# Mutating a minibinder against an archaeal VapC9 PIN-like protein

The binder covered a mostly helical surface of its target, an archaeal VapC9 PIN-like domain-containing protein. Two phenylalanines and a proline formed a hydrophobic patch there, bordered by several acidic side chains and an arginine.

Target sequence: MARSFAQAAGLRSRRTADCHQPSHRCALAPDWLWNPASMTLVFPDTNILLWPFSGGPDFREAINEAIPNADIRIASCVIEELEMLGTPDAKSAAEFCQEMTVINLGIGGVDNVLLETARRGAIVATNDRELIERILDNHGRVLRPRGGYKLELQPAE

Starting binder: DVDEIEFDFSGLTPEEQAEIRRQLRRYMRRYRRRNPGASPEQRRQEALPTFYMLRHRIRKRRARQ

In silico complex, binder last:
């Protein structure tokens, strides 16, 4: 069916593999996901996702303040990390995230998955100094907390 | 259309459910003002995560008592 194949950009045997080379490393998301000239994709890491559940603000508002009309996507591996933490905050964060737009970006450590999204033009929201340095060294962009819960895009412009 | 969403209020008192409904309605009024063109599906997709956030805050308050 044309509709299911088009939507399936990655749903079936070429999953994102079309995914392309499933016998290679992780399955890749479809190319249109990574490079839409008119979209600003933002992938928050686990710690940012916990903000609303651990006394902080709704990260959706913080992200939209920094990047108006951001397209916030949740990597499924980050939800798995939340579930493995097992705390009540993390369980609630995982429930919240399942109702967002969730993208399966394959397997691999969360940091490596998020770095790859940054290499492909997405913005990663994180407070992890090592991940931030890796992203900036790879010419990616980050949203990082500055002065509490205010997110700052780096590099500027 | 928030009224059409079947939220999981299990384990909450009627007062707690009413509080969540008030806060969710307030949130969704602000969202609709900022997003007047949002479709019913977009509004639902905004309301569901917000419900889970509000329910968590009620559950956390109860655990401290």
């Amino acid at each position: 069916m044309a509709r299911s194949f088009a939507q399936a950009a990655g749903l079936r045997s070429r999953r994102t593999a079309d995914c392309h080379q499933p016998s290679h490393r992780c399955a890749l998301a479809p190319d249109w996901l990574w490079n839409p000239a008119s979209m600003t994709l933002v992938f928050p890491d686990t710690n940012i996702l916990l903000w609303p559940f651990s006394g902080g603000p709704d990260f959706r508002e913080a992200i939209n303040e920094a990047i108006p009309n951001a397209d916030i996507r949740i990597a499924s591996c980050v939800i798995e990390e939340l579930e493995m933490l097992g705390t009540p905050d993390a369980k609630s964060a995982a429930e919240f995230c399942q109702e967002m737009t969730v993208i399966n970006l394959g397997i691999g450590g969360v940091d490596n998955v998020l770095l790859e999204t940054a290499r492909r033009g997405a913005i990663v929201a994180t407070n992890d100094r090592e991940l931030i340095e890796r992203i900036l060294d790879n010419h990616g962009r980050v949203l990082r907390p500055r002065g509490g819960y205010k997110l700052e895009l780096q590099p500027a412009e | 259309d928030v009224d059409e969403i079947e939220f999981d209020f299990s384990g909450l008192t009627p007062e707690e459910q009413a509080e969540i409904r008030r806060q969710l309605r307030r949130y969704m009024r602000r969202y609709r003002r900022r997003n007047p063109g949002a479709s019913p599906e977009q509004r639902r997709q905004e309301a569901l995560p917000t419900f889970y956030m509000l329910r968590h805050r009620i559950r956390k308050r109860r655990a401290r008592q």

At the start, the binder's second helix lay across target P52, F53 and F96, with polar contacts reaching to target R60, D89, S92 and E95. No experiment stands behind the structures or binding outcomes described here; all are predictions. Each trial mutated the running best, initially the starting binder, and was compared with it.

## Trial 1: P49L + H56Q + K60R

All three mutations fell in the second helix. Binder P49 rested against target F96 and E99, H56 hydrogen-bonded to target D89, S92 and the F53 backbone, and K60 engaged the same backbone and D89.

Predicted binding went down sharply, and the variant could not be placed reliably on the target. Disrupting the polar network around target D89 may have contributed, but no single mutation could be blamed.

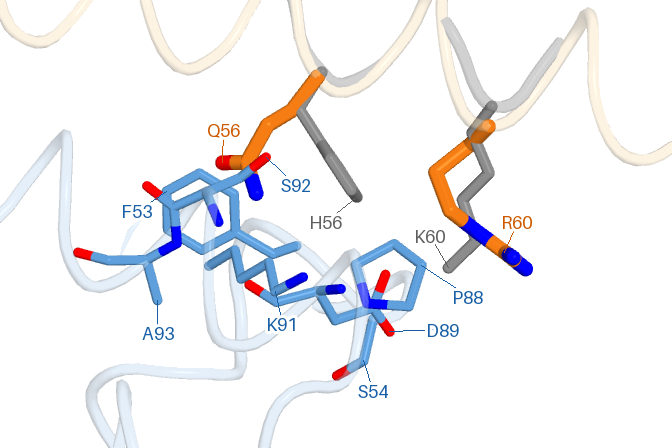
H56Q and K60R laid onto the earlier pose near target F53, D89 and S92, with old side chains gray, new ones orange and target residues blue. Each close-up shows one of several predicted models, with close polar atoms joined by dashes; only those that persist from model to model count as bonds in the text.

## Trial 2: K60S

Binder K60, late in the second helix, formed a salt bridge with target D89 and a hydrogen bond to the target F53 backbone.

The computed change in binding was a large decrease, with no dependable pose. Serine is short and uncharged, so it probably could replace neither interaction.

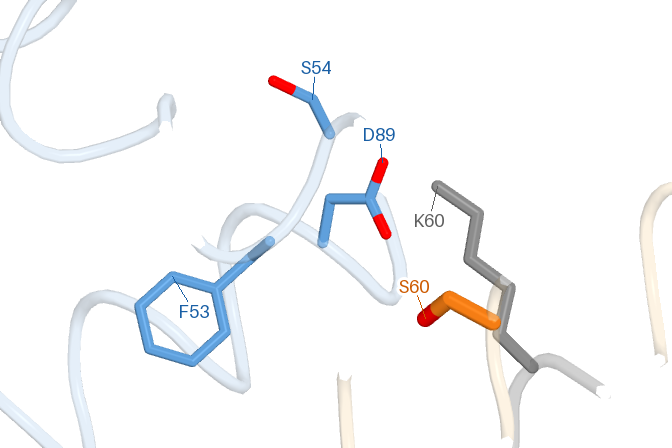
K60S beside target F53, S54 and D89.

## Trial 3: E46D + Y52A

In the second helix, binder E46 paired with target R60, while binder Y52 lay against target E95, F96 and E99.

The pair seemed to hurt predicted binding badly, and no convincing complex emerged. Both side chains became shorter, so either a stretched salt bridge or lost aromatic packing could have been responsible.

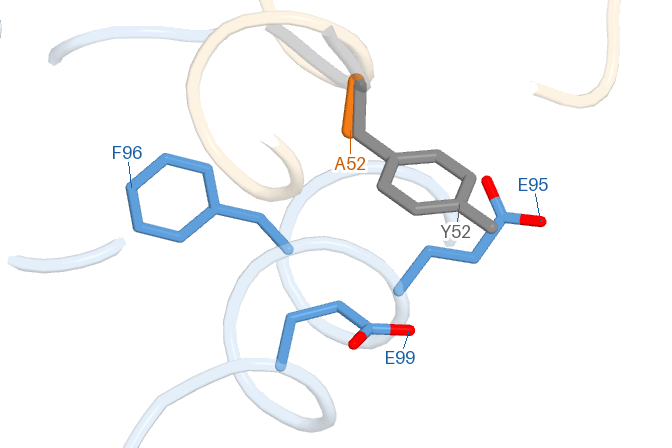
Y52A laid onto the earlier pose, with target E95, F96 and E99.

## Trial 4: E46D

This mutation alone kept the negative charge of binder E46, the salt-bridge partner of target R60, but removed one methylene.

Modelled binding fell steeply, leaving the pose uncertain. Charge alone was apparently insufficient, and the carboxylate likely needed glutamate's reach in this arrangement. E46D could therefore have explained the previous result without Y52A.

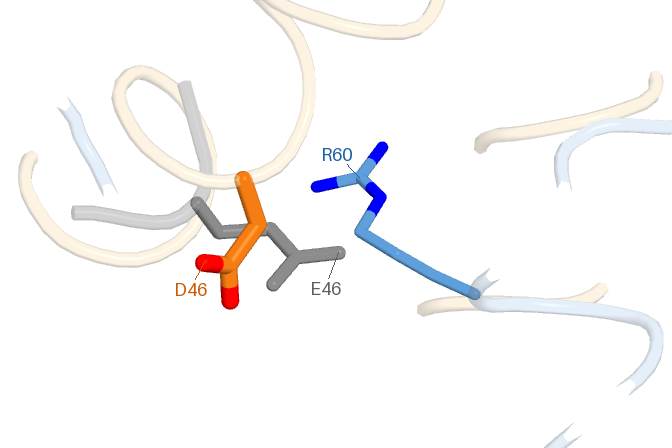
E46D next to target R60.

## Trial 5: M53V

Binder M53, midway along the contact face, touched target P52, F53, D58 and F96.

The predicted change was an increase in binding, and the variant became the running best. V53 kept the three hydrophobic partners but no longer reached target D58, and binder Q45 lost its hydrogen bond to target T101. A compact, less flexible side chain may have fitted the patch more economically.

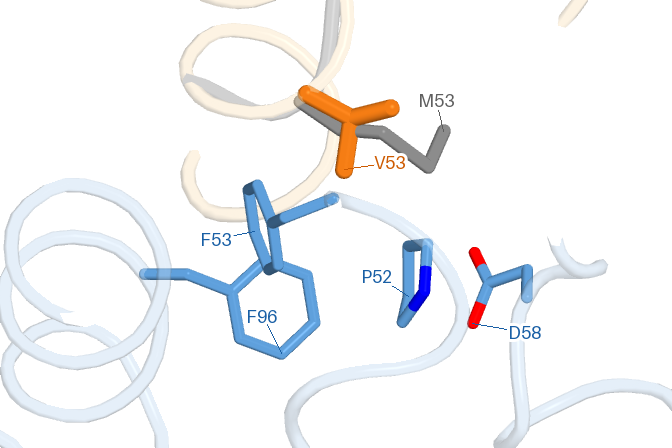
M53V among target P52, F53, D58 and F96.

## Trial 6: Y27D

Binder Y27 reached from the first helix to hydrogen-bond with target R60.

Aspartate looked very harmful to computed binding, and the binder had no trustworthy placement. Although an acid can pair with arginine, this one was probably too short, and it brought negative charge toward target D58 and E61.

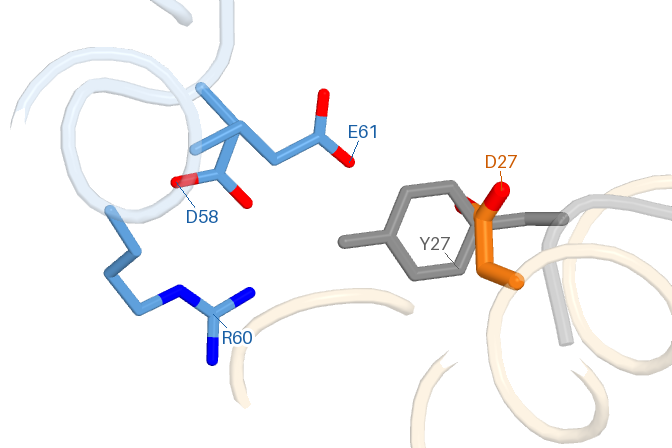
Y27D with target D58, R60 and E61.

## Trial 7: P49L

Binder P49 sat within the second helix, against target F96, E99 and M100.

With leucine, predicted binding dropped a long way. L49 kept those partners and added target R60, and binder Q45 gained a hydrogen bond to the target E99 backbone. However, binder Y27 lost target R60, and binder L48 lost target E99. The bulkier residue seemed to displace its neighbours' contacts.

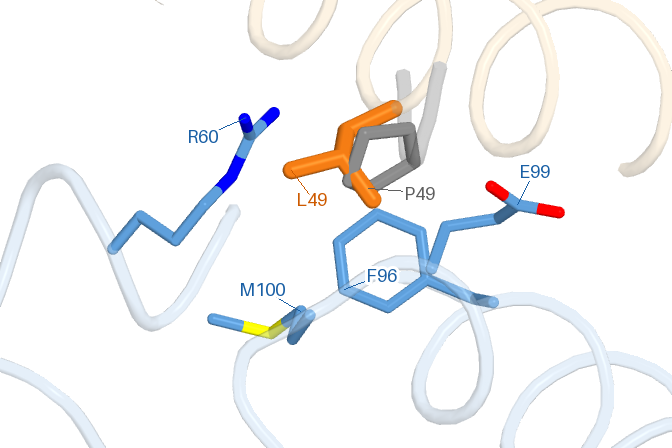
P49L facing target R60, F96, E99 and M100.

## Trial 8: N35H

Binder N35 lay in the loop between the helices and had no lasting contact with the target.

The modelled effect on binding was a decrease. H35 made no lasting contact either, so the interface did not explain the result.

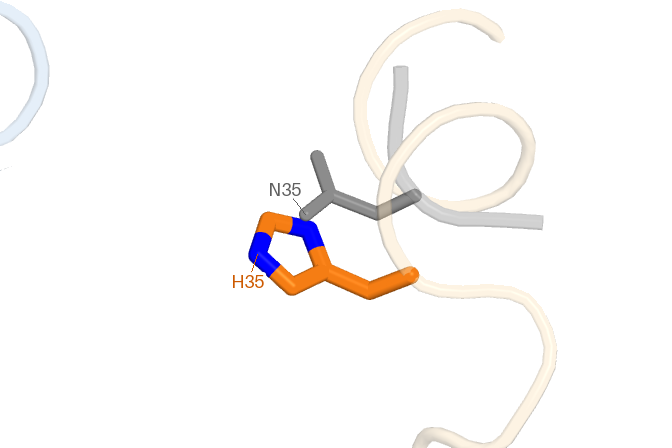
N35H, with no target residue close enough to draw.

## Trial 9: Y52D

The ring of binder Y52 covered target E95, F96 and E99.

Aspartate appeared to damage predicted binding severely, and no reliable pose remained. The mutation removed a broad packing surface and put an acid between two target glutamates, both plausible penalties.

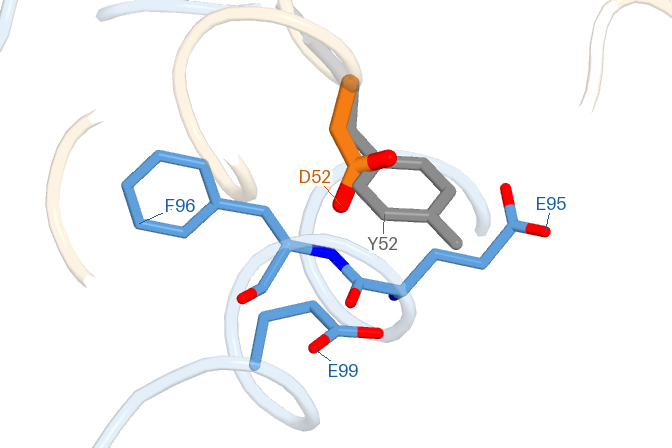
Y52D laid onto the earlier pose beside target E95, F96 and E99.

## Trial 10: E46K

Binder E46 held target R60 through a salt bridge and a backbone hydrogen bond. Lysine reversed its charge.

Computed binding went far down, without a credible complex. In this pose, the mutation probably exchanged attraction to target R60 for repulsion.

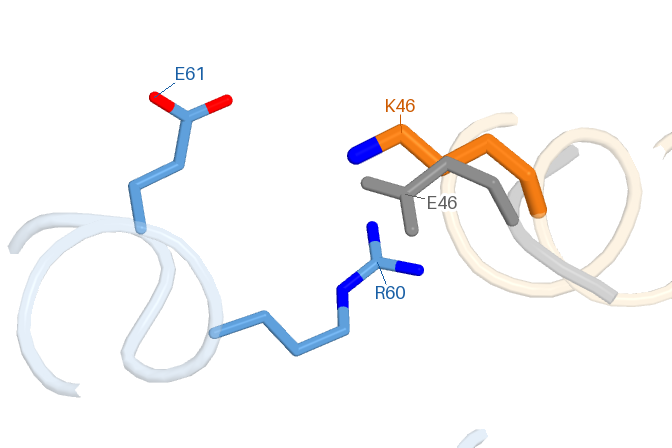
E46K near target R60 and E61.

## Trial 11: R34H + E46D + H56K

Binder R34, in the first helix, had no persistent target partner. Binder E46 held target R60, and H56 both packed against and hydrogen-bonded to target F53, D89 and S92.

The predicted result was a large decrease in binding, with the placement unresolved. E46D had already been damaging alone, so the costs of the other two mutations remained unknown.

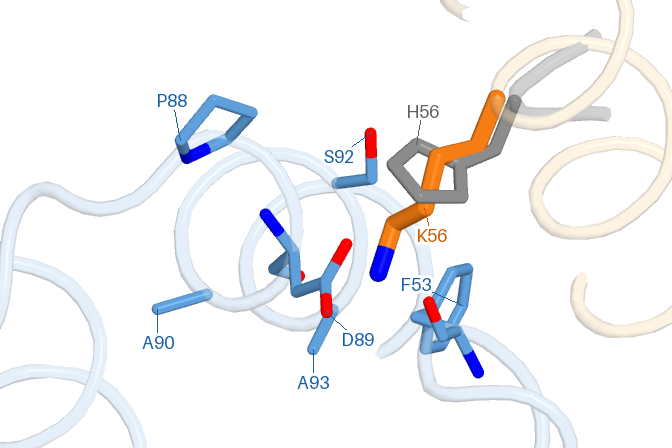
H56K laid onto the earlier pose near target F53, D89 and S92.

## Trial 12: Y31W

Binder Y31 sat in the first helix without a stable target contact.

Tryptophan seemed to help predicted binding and joined M53V in the running best. W31 also made no stable contact, leaving the gain unexplained by the interface. Better packing within the binder was one possibility.

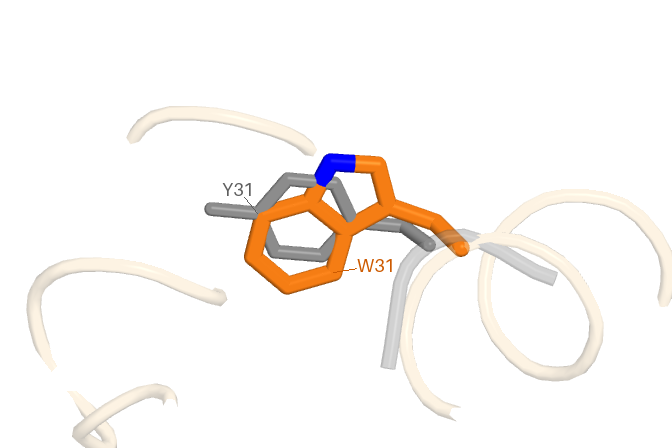
Y31W, with no target residue near enough to show.

## Trial 13: P49L

Binder P49 still touched target F96, E99 and M100, and leucine now replaced it in the presence of W31.

Modelled binding again fell sharply. The binder shifted, with L49 against target R60 and F96 and binder H56 newly touching target P88. Binder T50 and the E46 backbone lost their hydrogen bonds to target R60. Making room for leucine apparently cost more than its packing returned.

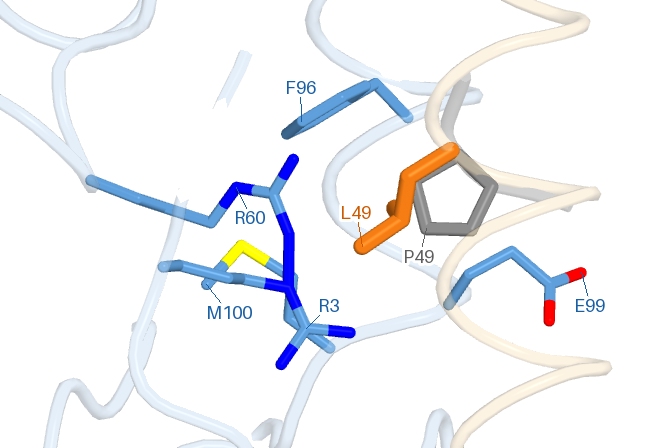
P49L with the old binder laid onto the new pose, near target R60, F96, E99 and M100.

## Trial 14: Q45L + P49L + V53I

These positions ran along one face of the second helix. Binder Q45 had no regular partner, P49 touched target F96, E99 and M100, and V53 touched target P52, F53 and F96.

The computed change in binding was an increase, and all three mutations entered the running best. The pose shifted: L45 met target E99, L49 moved onto target P52, F53, D58 and F96, and I53 kept target P52 and F53. Binder R44 gained a salt bridge to target E99.

Binder T50 and the E46 backbone lost their hydrogen bonds to target R60, and E46 now lay close to the acidic target residues D58 and E61. The accompanying mutations may have let L49 settle on the hydrophobic patch, but their contributions were not separated.

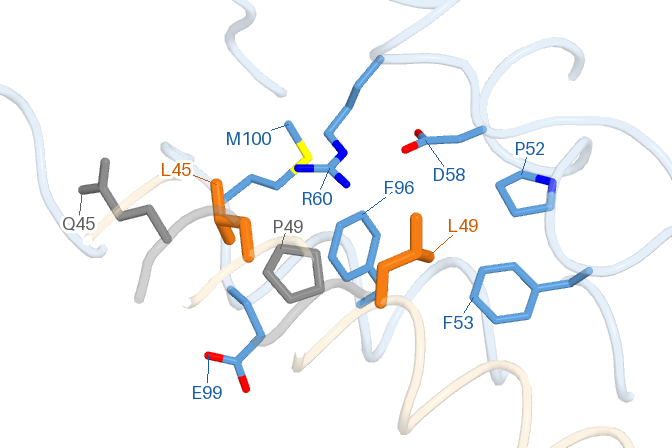
P49L and Q45L with target P52, F53, D58, F96 and E99.

## Trial 15: E41Y + E46T

Binder E41, early in the second helix, had no sustained target contact. Binder E46 paired with target R60 while sitting near the like charges of target D58 and E61.

The pair seemed about neutral for predicted binding and was not carried forward. T46 and binder Q42 hydrogen-bonded to target R60, Y41 only grazed target M100 and T101, and binder R44 lost its bridge to target E99. Relief from repulsion may have offset the lost salt bridges.

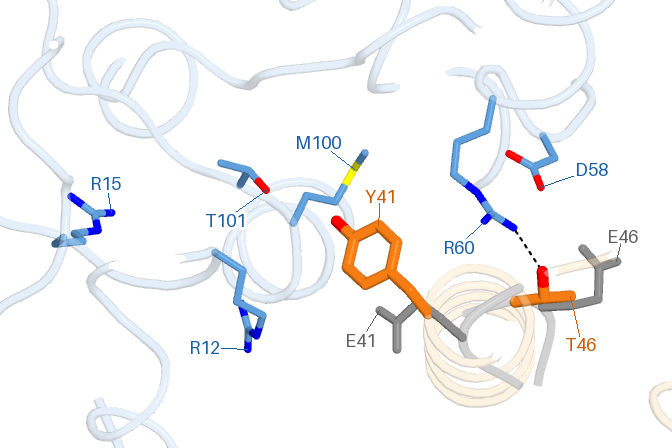
E46T and E41Y with target D58, R60, M100 and T101.

## Trial 16: Y52W + I53F

Binder Y52 lay against target F53, E95 and F96 and hydrogen-bonded to target E99. Binder I53 touched target P52 and F53.

Predicted binding went down heavily, and no pose could be trusted. Two enlarged neighbours probably overcrowded the centre of the interface, though either might have sufficed.

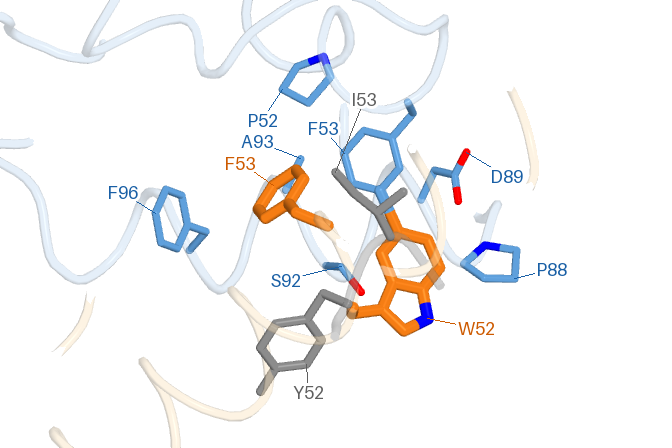
Y52W and I53F near target P52, F53, S92 and F96.

## Trial 17: E46K + I53V

Binder E46 still bridged to target R60 close to target D58 and E61, and binder I53 rested on target P52 and F53.

The modelled change was a gain in binding, making this the running best. K46 formed salt bridges with target D58 and E61, despite lying near target R60. V53 kept both packing partners, and binder W31 gained a hydrogen bond to target E61.

The contrast with trial 10 suggested that the shifted pose had brought two acids within lysine's reach. The return to valine could also have contributed.

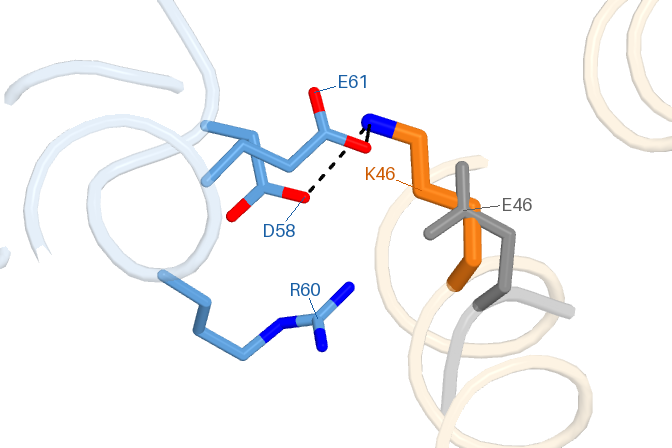
E46K among target D58, R60 and E61.

## Trial 18: Y52L

Binder Y52 contacted target F53, E95, F96 and E99, with a hydrogen bond to the last.

Leucine seemed to hurt computed binding greatly, leaving no well-defined complex. Hydrophobicity alone appeared inadequate, since leucine offers neither a flat ring for the phenylalanines nor a hydroxyl for the glutamate.

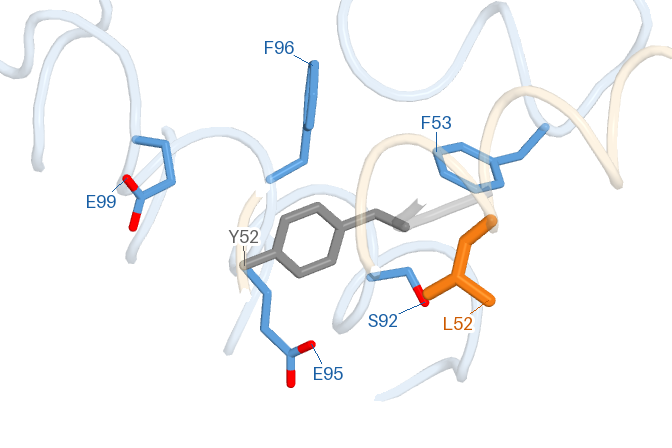
Y52L beside target F53, E95, F96 and E99.

## Trial 19: L48N + Y52A + R59L

Along the second helix, binder L48 leaned on target E99, Y52 spanned the target phenylalanines and nearby glutamates, and R59 formed a salt bridge with target E95.

Predicted binding dropped steeply, and the binder could not be positioned with confidence. Losing Y52 was a likely cause given the earlier substitutions, but the other two mutations also removed side chains that had made contacts.

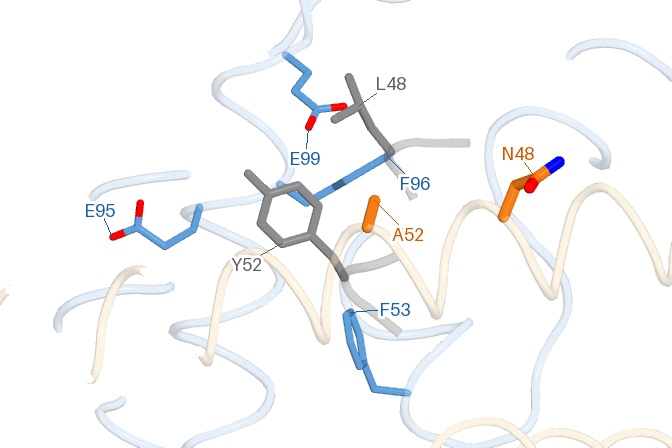
Y52A and L48N with target F53, E95, F96 and E99.

## The final design: Y31W + Q45L + E46K + P49L + M53V

The overall best came from trial 17. It was predicted to bind far better than the starting binder, and its interface was modelled with confidence.

Final binder: DVDEIEFDFSGLTPEEQAEIRRQLRRYMRRWRRRNPGASPEQRRLKALLTFYVLRHRIRKRRARQ

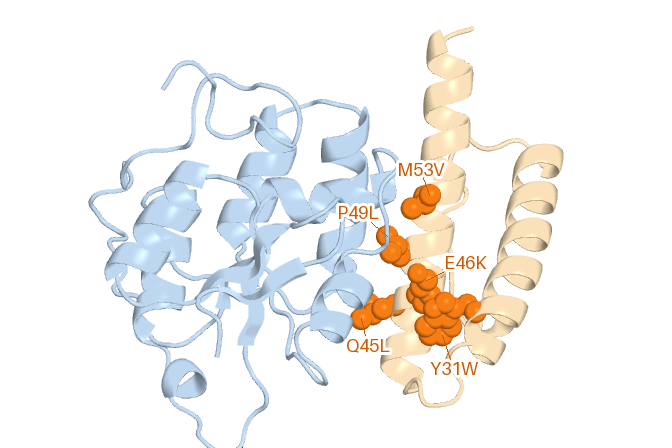
The whole final complex, with the target pale blue, the binder pale orange and side chains that differ from the start as orange spheres.

## What this target wanted from a binder

The predictions favored a helix laying aliphatic side chains and a tyrosine across target P52, F53 and F96. Compact valine suited binder position 53. Leucine suited position 49 in the shifted pose that arrived with Q45L + V53I, where binder L45 and L48 lay against target E99. Position 52 favored tyrosine, and every variant that replaced it fared far worse.

Around this core, the favored design met target acids with mostly basic side chains: binder R44 with target E99, R55 and R59 with target E95, and H56 and K60 with target D89. Of these, only K60 was mutated alone, and shortening it to serine was very costly. The preference at binder position 46 appeared to follow the pose, with glutamate favored when target R60 was its partner and lysine once target D58 and E61 were close. Tryptophan was favored at position 31, even before it reached the target.

The predictions argued against aspartate at binder positions 27, 46 and 52 in the earlier pose, against enlarging positions 52 and 53 together, and against introducing L49 on its own.